Side-chain replacements in a minibinder for a Flavobacteriales tissue inhibitor of metalloproteinase

The starting design was a 71-residue minibinder whose two helices lay against the helical N-terminal stretch of the target, a tissue inhibitor of metalloproteinase from Flavobacteriales. All structures and binding outcomes described here were computed, and none was measured.

Target sequence: MKNTFLKKILLLKMMLISFNSFACDCECHGDCSFSQISSGMEFVALVKVIEYSDYLDQEIIGYDKKMPFSMTVEIIKKYKGTESRKRIRIWGDDGAQCRPYITEFEVGKYYLIAPTLIKENSELGKKDDYDFFFCWTDYLIVDYNKGIAYGEYSKRKNKIALKEFESGIKK

Starting binder sequence: SEEDRKELISLFRNLIRAYKLYMRNKNEYKKMNKGSKAGKKLKKLLKKMAAMLIAMIMLFMEMIEDFKEMQ

Structure prediction before any mutation:
Amino acid sequence: MKNTFLKKILLLKMMLISFNSFACDCECHGDCSFSQISSGMEFVALVKVIEYSDYLDQEIIGYDKKMPFSMTVEIIKKYKGTESRKRIRIWGDDGAQCRPYITEFEVGKYYLIAPTLIKENSELGKKDDYDFFFCWTDYLIVDYNKGIAYGEYSKRKNKIALKEFESGIKK
Amino acid sequence: SEEDRKELISLFRNLIRAYKLYMRNKNEYKKMNKGSKAGKKLKKLLKKMAAMLIAMIMLFMEMIEDFKEMQ
Repeated sequence: MKNTFLKKILLLKMMLISFNSFACDCECHGDCSFSQISSGMEFVALVKVIEYSDYLDQEIIGYDKKMPFSMTVEIIKKYKGTESRKRIRIWGDDGAQCRPYITEFEVGKYYLIAPTLIKENSELGKKDDYDFFFCWTDYLIVDYNKGIAYGEYSKRKNKIALKEFESGIKK
Repeated sequence: SEEDRKELISLFRNLIRAYKLYMRNKNEYKKMNKGSKAGKKLKKLLKKMAAMLIAMIMLFMEMIEDFKEMQ
């Protein structure tokens, strides 16, 4: 009885992990690389992650610390859009939102981002803040010293120099 | 035990989150062109999610009965 109960706990935990993993299995129609996503977005910027915030009250299966639900980033350079704030808040996953978890971003690191504006207040974020969508490449990791963004920039490029990106977007 | 009760509460919370994720995908499906490749793939995903959610709920209900017998 006790041994069977403990086995069922483990089984249900494994099913929950598997369920979350495939629930955001998205089909990309055409090109969902950063170059295509950023061309369609209203806001594109180079940012630095300043801090994590809005920690979730409950534990997330597979993460042994409190999970941050949002982060504050500082806009280093704006390439596209009318965002006037120097710092903005970006909301992550809580296990059910098909967003990257905030812990995928490191405090003090730089990212090239094309996030989506949150248009309404909800328990999932605040109006005029931003989020990402897991099924798109809407951010790239930036080595600030080399001036290079890494990740799926296009179907054929896994990186791009920021100077090259800047030249292309201004046209 | 108290630890077993805490585990059940945690698992219940995660089942609720799984249900919310299912409902989000179901609502997105309602907005799609259901004849498209994306719509057909999402319909397949929804069927898999519903089946797994039912299985998880049934397993959780069995665990509740096991817990009562251990009292």

Binder helix 2 laid methionine, leucine and phenylalanine side chains along a hydrophobic target surface that included F5, L12, M15, F19 and F22. Helix 1 ran beside it and reached target loop residue Q97. Acidic binder residues formed salt bridges with target K2, K8 and K13. Each design was made from, and compared with, the best one so far, called the incumbent. Replacements always refer to the binder.

The first design was R13N+N25R+M49L. In helix 1, R13 had no stable partner and N25 grazed target A23, while M49 in helix 2 rested on target F19, F22 and A23. Predicted affinity was higher than that of the starting design, and all three replacements were kept. N13 hydrogen-bonded to the backbone of target I61, R25 formed a salt bridge with target D25, and L49 retained the methionine's partners. Binder M52 also reached target S18. The new polar contacts may have helped, but no replacement could be credited individually.

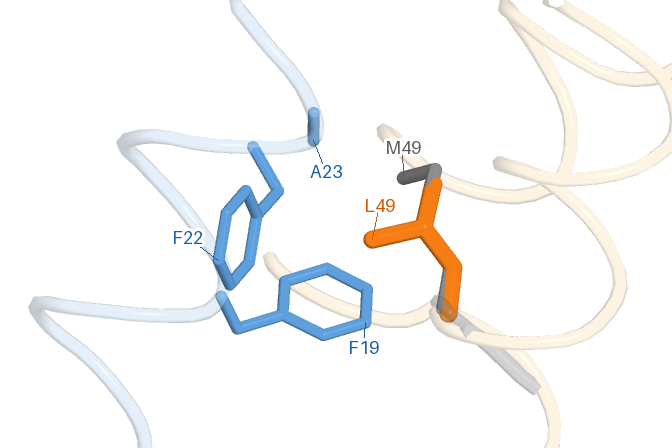
M49L beside target F19, F22 and A23, with the old binder laid onto the new pose (old side chain gray, new one orange, target residues blue). In every panel, a dashed line is a polar contact in that particular model; a bond that most other predictions lack is treated as absent in the text.

N14S altered a helix 1 asparagine that lay against target L16. Versus the incumbent, it was predicted to bind about equally well, and it was not adopted. Serine still touched L16, suggesting that this contact did not require the amide.

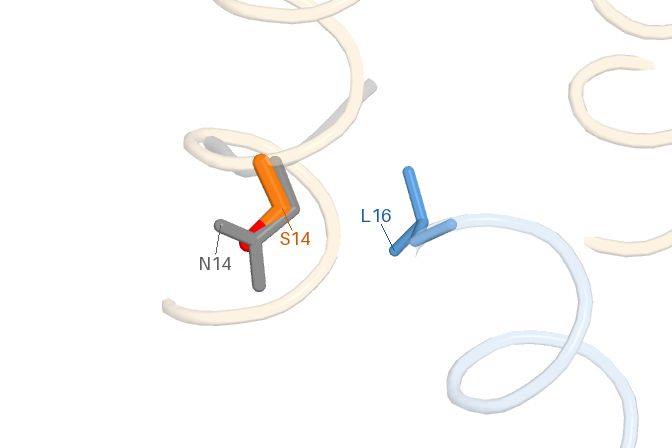
N14S beside target L16.

K20R replaced a helix 1 lysine that only brushed target loop residues Q58, G95 and A96. With this replacement, interaction with the target was predicted to be favoured, and the design became the incumbent. R20 hydrogen-bonded to Q58 and settled against G95 and A96, while binder R17 gained a hydrogen bond to target N20. Arginine's longer reach and flat guanidinium group probably suited these loops better than lysine's amine.

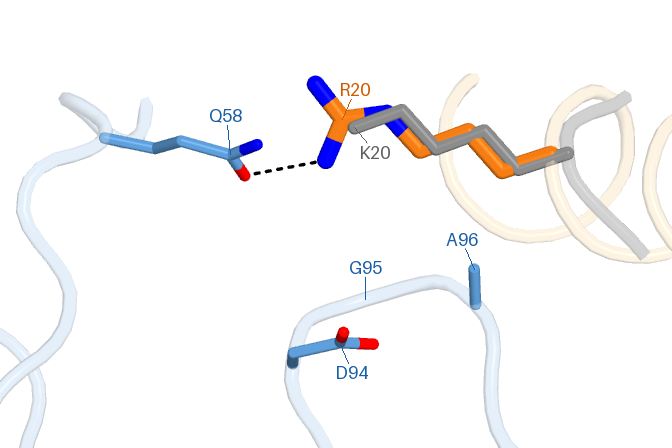
K20R with target Q58, D94, G95 and A96.

N14Y put an aromatic ring in place of the asparagine next to target L16. It was expected to weaken the complex and was set aside. Y14 still touched L16, and binder R20 and L21 gained contacts with target E123 and C98, respectively. However, binder I9, F12 and N13 all lost hold of target I61, and binder R24 approached the like charge of target R99. Since serine had been tolerated, the ring's bulk may have shifted helix 1.

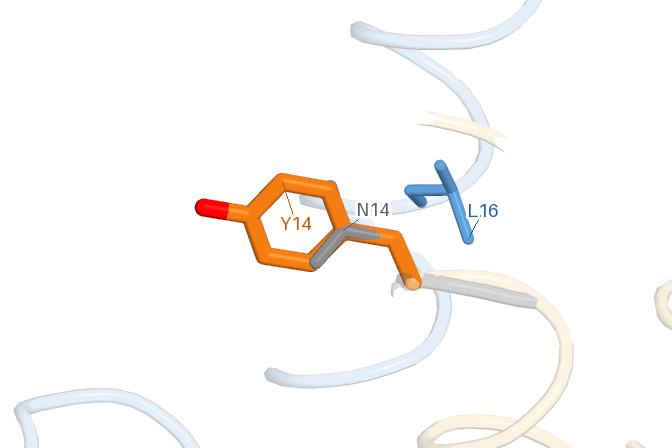
N14Y beside target L16, with the old binder laid onto the new pose.

N13F replaced the asparagine that lay against target I61 and hydrogen-bonded to its backbone. Modelled affinity was lower than the incumbent's, so N13 stayed. F13 touched target M67 instead, binder I9 left I61, and binder R17 lost its bond to target N20. A phenyl ring cannot supply the hydrogen bond to the backbone, and its new packing apparently did not compensate.

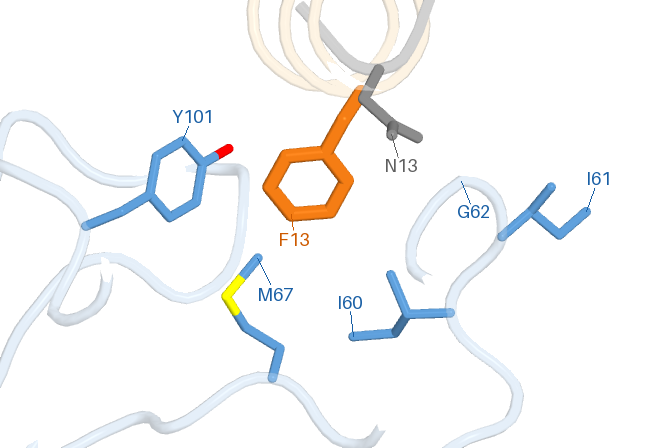
N13F with target I60, I61, G62, M67 and Y101.

R24N+R25G+M63F involved both helices. R24 had bonded to the backbone of target A96, R25 had engaged target A23 and D25, and M63 had sat among target F5, K8, I9 and L12. The design was predicted to bind far worse than the incumbent and was dropped. It could not be placed reliably on the target, leaving its contacts unknown. Loss of the arginine bonds, a helix loosened by glycine and crowding by phenylalanine were all possible causes.

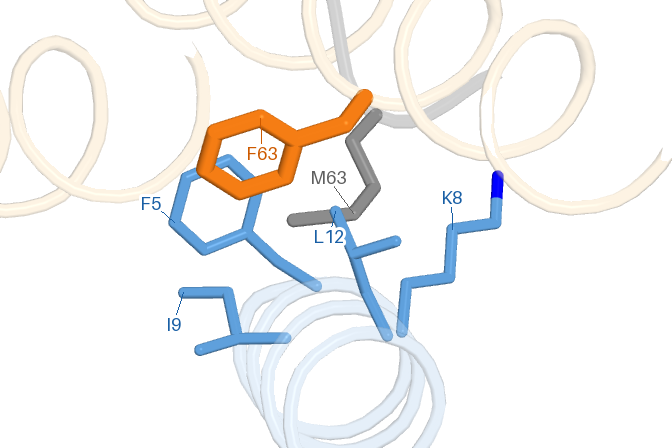
M63F with target F5, K8, I9 and L12.

E69L changed a glutamate near the end of helix 2 that made only glancing contact with target M1. The computed interaction was essentially unaffected, and the incumbent stood. Leucine found no lasting partner, consistent with a peripheral position that contributed little.

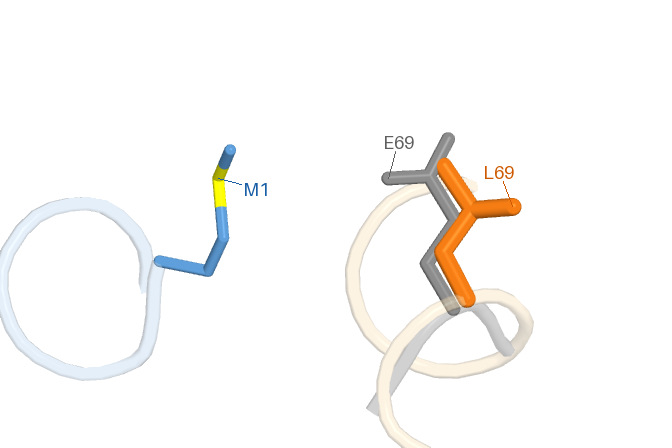
E69L near target M1.

L21Q introduced an amide where a helix 1 leucine touched target A23, A96 and Q97. It was expected to strengthen the complex and was carried forward. Q21 stayed against A23 and A96 and hydrogen-bonded to the Q97 backbone. Binder R17 gained a bond to target Y101, and binder R24 one to the A23 backbone. Glutamine appeared to preserve much of the packing while satisfying a backbone group that leucine could only cover.

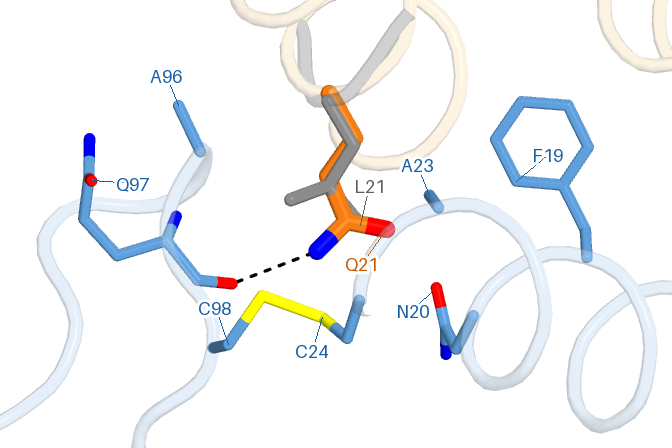
L21Q among target residues including A23, A96 and Q97.

N14S+A18S+Y29W lay entirely in helix 1. N14 had touched target L16 and A18 target F19, whereas Y29 had no consistent contact. Predicted affinity was far lower than the incumbent's, and the design was discarded. Both serines kept the original partners, and W29 did not engage the target. Elsewhere, binder N13 lost its bond to target I61, and binder R17 its bonds to target Q97 and Y101. Those losses may have mattered, but contacts at the replaced positions did not explain them.

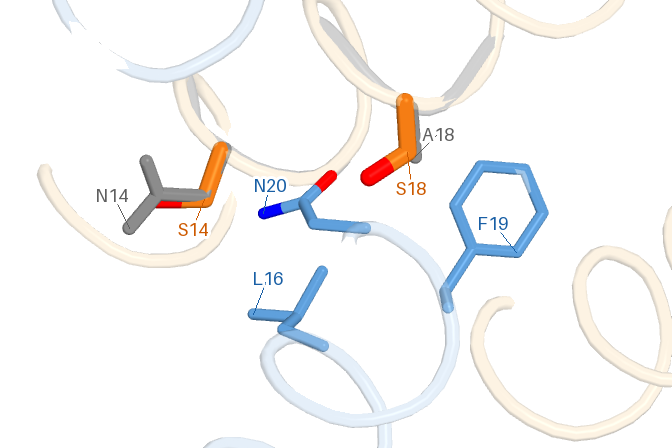
A18S and N14S with target L16, F19 and N20, with the old binder laid onto the new pose.

N14S was then made alone in the incumbent carrying Q21, where the asparagine still lay on target L16. It was predicted to bind about as well as the incumbent, which was retained. Serine again preserved the L16 contact, so this replacement alone did not account for the preceding decline.

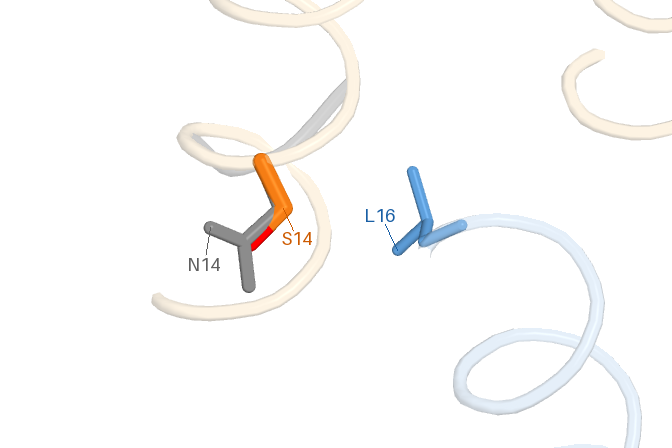
N14S next to target L16.

R17G+E62W+M63Q again spanned both helices. R17 had formed a salt bridge with target D93, touched G95, and hydrogen-bonded to N20, Y101 and the Q97 backbone. E62 had paired with target K8, and M63 had nestled among target F5, K8, I9 and L12. Interaction was predicted to be strongly disfavoured, and nothing was kept. No trustworthy binding arrangement emerged. The design removed a polar network, a charge pair and a hydrophobic side chain together, and their effects could not be separated.

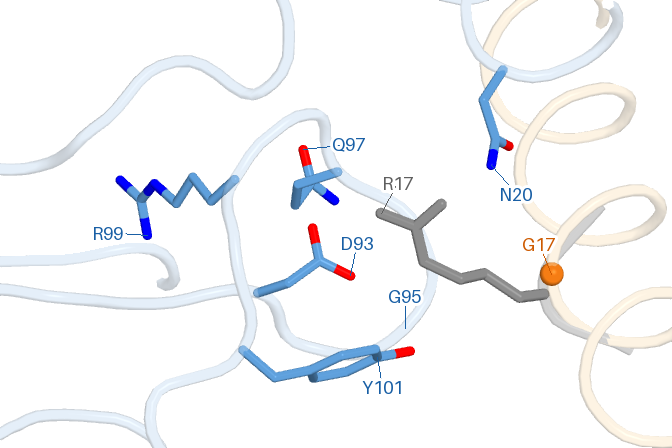
R17G with target N20, D93, G95, Q97, R99 and Y101, with the variant laid onto the earlier design's pose.

K48E+M56F+D66Y altered helix 2. K48 had leaned on target F22, M56 had covered target L12, M15, L16 and F19, and D66 had touched target M1 and paired with K8. The design was expected to weaken the complex greatly and was rejected. E48 made no stable contact, and F56 reached only L12 and L16. Y66 gave up the salt bridge, bonded to the backbone of target M1 and K2, and lay on target M1 and F5, both of which binder M70 lost. A rigid ring may have fitted position 56 less well than flexible methionine, although this was not tested alone.

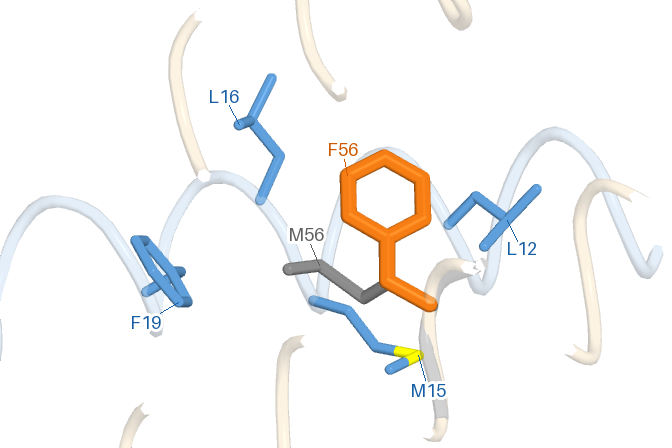
M56F with target L12, M15, L16 and F19.

A18S added a hydroxyl to the alanine facing target F19. Computed affinity was similar to the incumbent's, and alanine was kept. S18 maintained the F19 contact, although binder L11 slipped off target I9. With each serine tolerated separately, the decline of N14S+A18S+Y29W presumably arose from Y29W or from the combination.

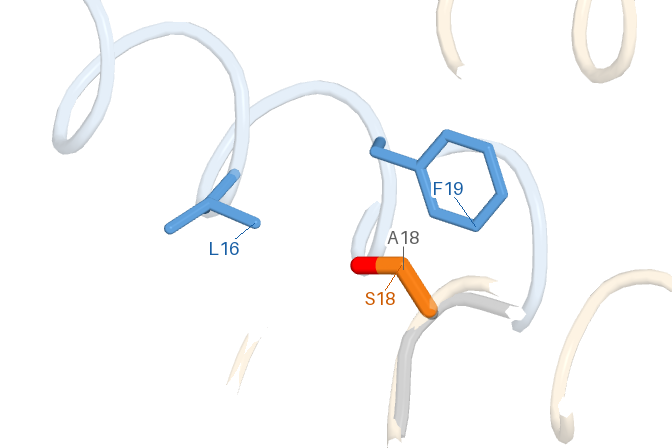
A18S with target L16 and F19.

R24K exchanged an arginine that hydrogen-bonded to the backbones of target A23 and A96. Versus the incumbent, it was predicted to bind far worse, so R24 remained. K24 bonded to A96 and Q97 of the target but no longer to A23. Binder R17 also lost its bond to Q97, and binder R20 its packing against A96. Positive charge alone seemed insufficient, probably because the branched guanidinium could bridge the target's helix and loop in a way that lysine could not.

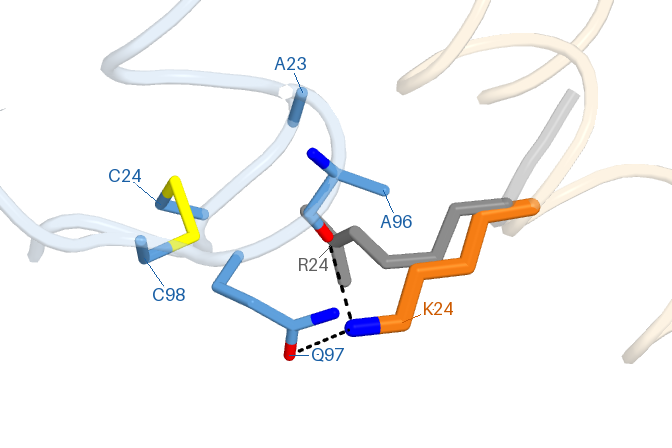
R24K with target A23, C24, A96, Q97 and C98.

L49E placed a carboxylate where the helix 2 leucine met target F19, F22 and A23. The modelled interaction was heavily disfavoured, and leucine was retained. The binder had no dependable position on the target. Methionine and leucine had both fitted here, so the cost of burying a charge against a nonpolar patch was the likely cause.

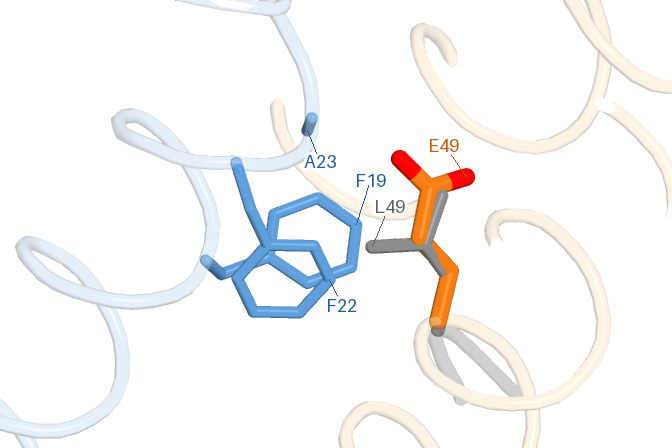
L49E with target F19, F22 and A23.

R25Y replaced the arginine that paired with target D25 and bonded to the backbone of target A23. It was expected to weaken the complex substantially and was not taken up. Y25 kept the backbone bond and lay against A23, while binder K41 paired with D25 and binder N13 gained packing against target I61. However, binder R20, Q21 and R24 lost contacts with target A96, Q97 and A23, respectively. The salt bridge from position 25 may therefore have helped to hold its neighbours in place.

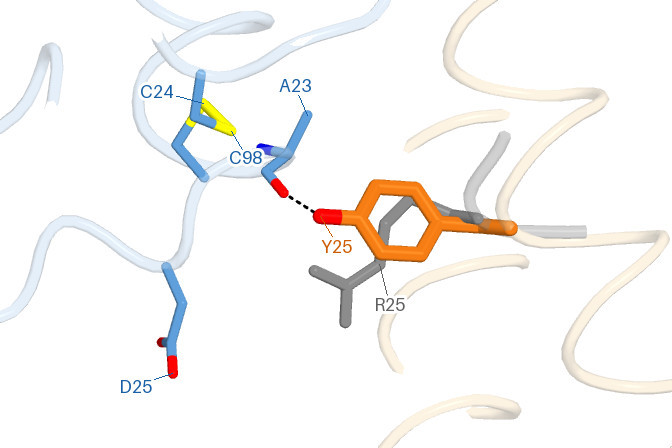
R25Y with target A23, C24, D25 and C98.

The best design overall was R13N+K20R+L21Q+N25R+M49L. It was predicted to bind far better than the starting design, and its interface was modelled with confidence.

Final binder sequence: SEEDRKELISLFNNLIRAYRQYMRRKNEYKKMNKGSKAGKKLKKLLKKLAAMLIAMIMLFMEMIEDFKEMQ

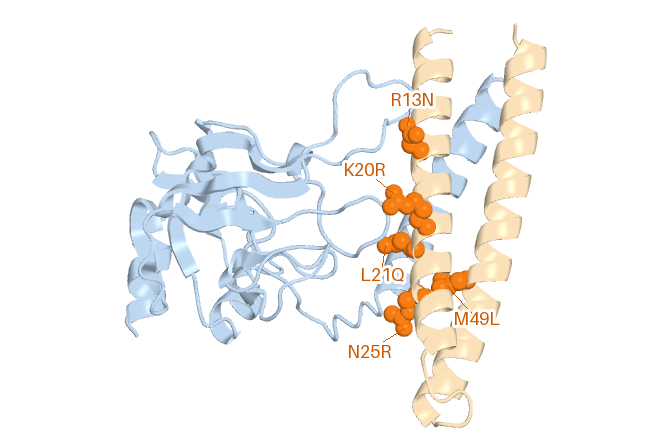
The whole final complex, with the target pale blue, the binder pale orange and side chains that differ from the start as orange spheres.

Overall, the predictions favoured a binder that covered the target's N-terminal helical stretch with nonpolar side chains and met its loops with polar ones. Binder L45, L49, M52, M56, L59, M63, F67 and M70 supplied much of the hydrophobic face, flanked by D4, E7, E62 and D66 paired with target lysines. Most of these positions were not varied alone, so their roles rested mainly on modelled contacts. On helix 1, the preferred side chains were amides at 13 and 21 for the backbones of target I61 and Q97, and arginines at 20 for target Q58, at 24 to bridge target A23 and A96, and at 25 for target D25. Binder R17 appeared central to this network, though it was never replaced alone.

Binder positions 14 and 18 tolerated serine, and 69 tolerated leucine, without predicted gain. The predictions argued against the aromatic residues tried at 13, 14 and 25, against a negative charge at 49, and against treating lysine as interchangeable with arginine at 20 or 24.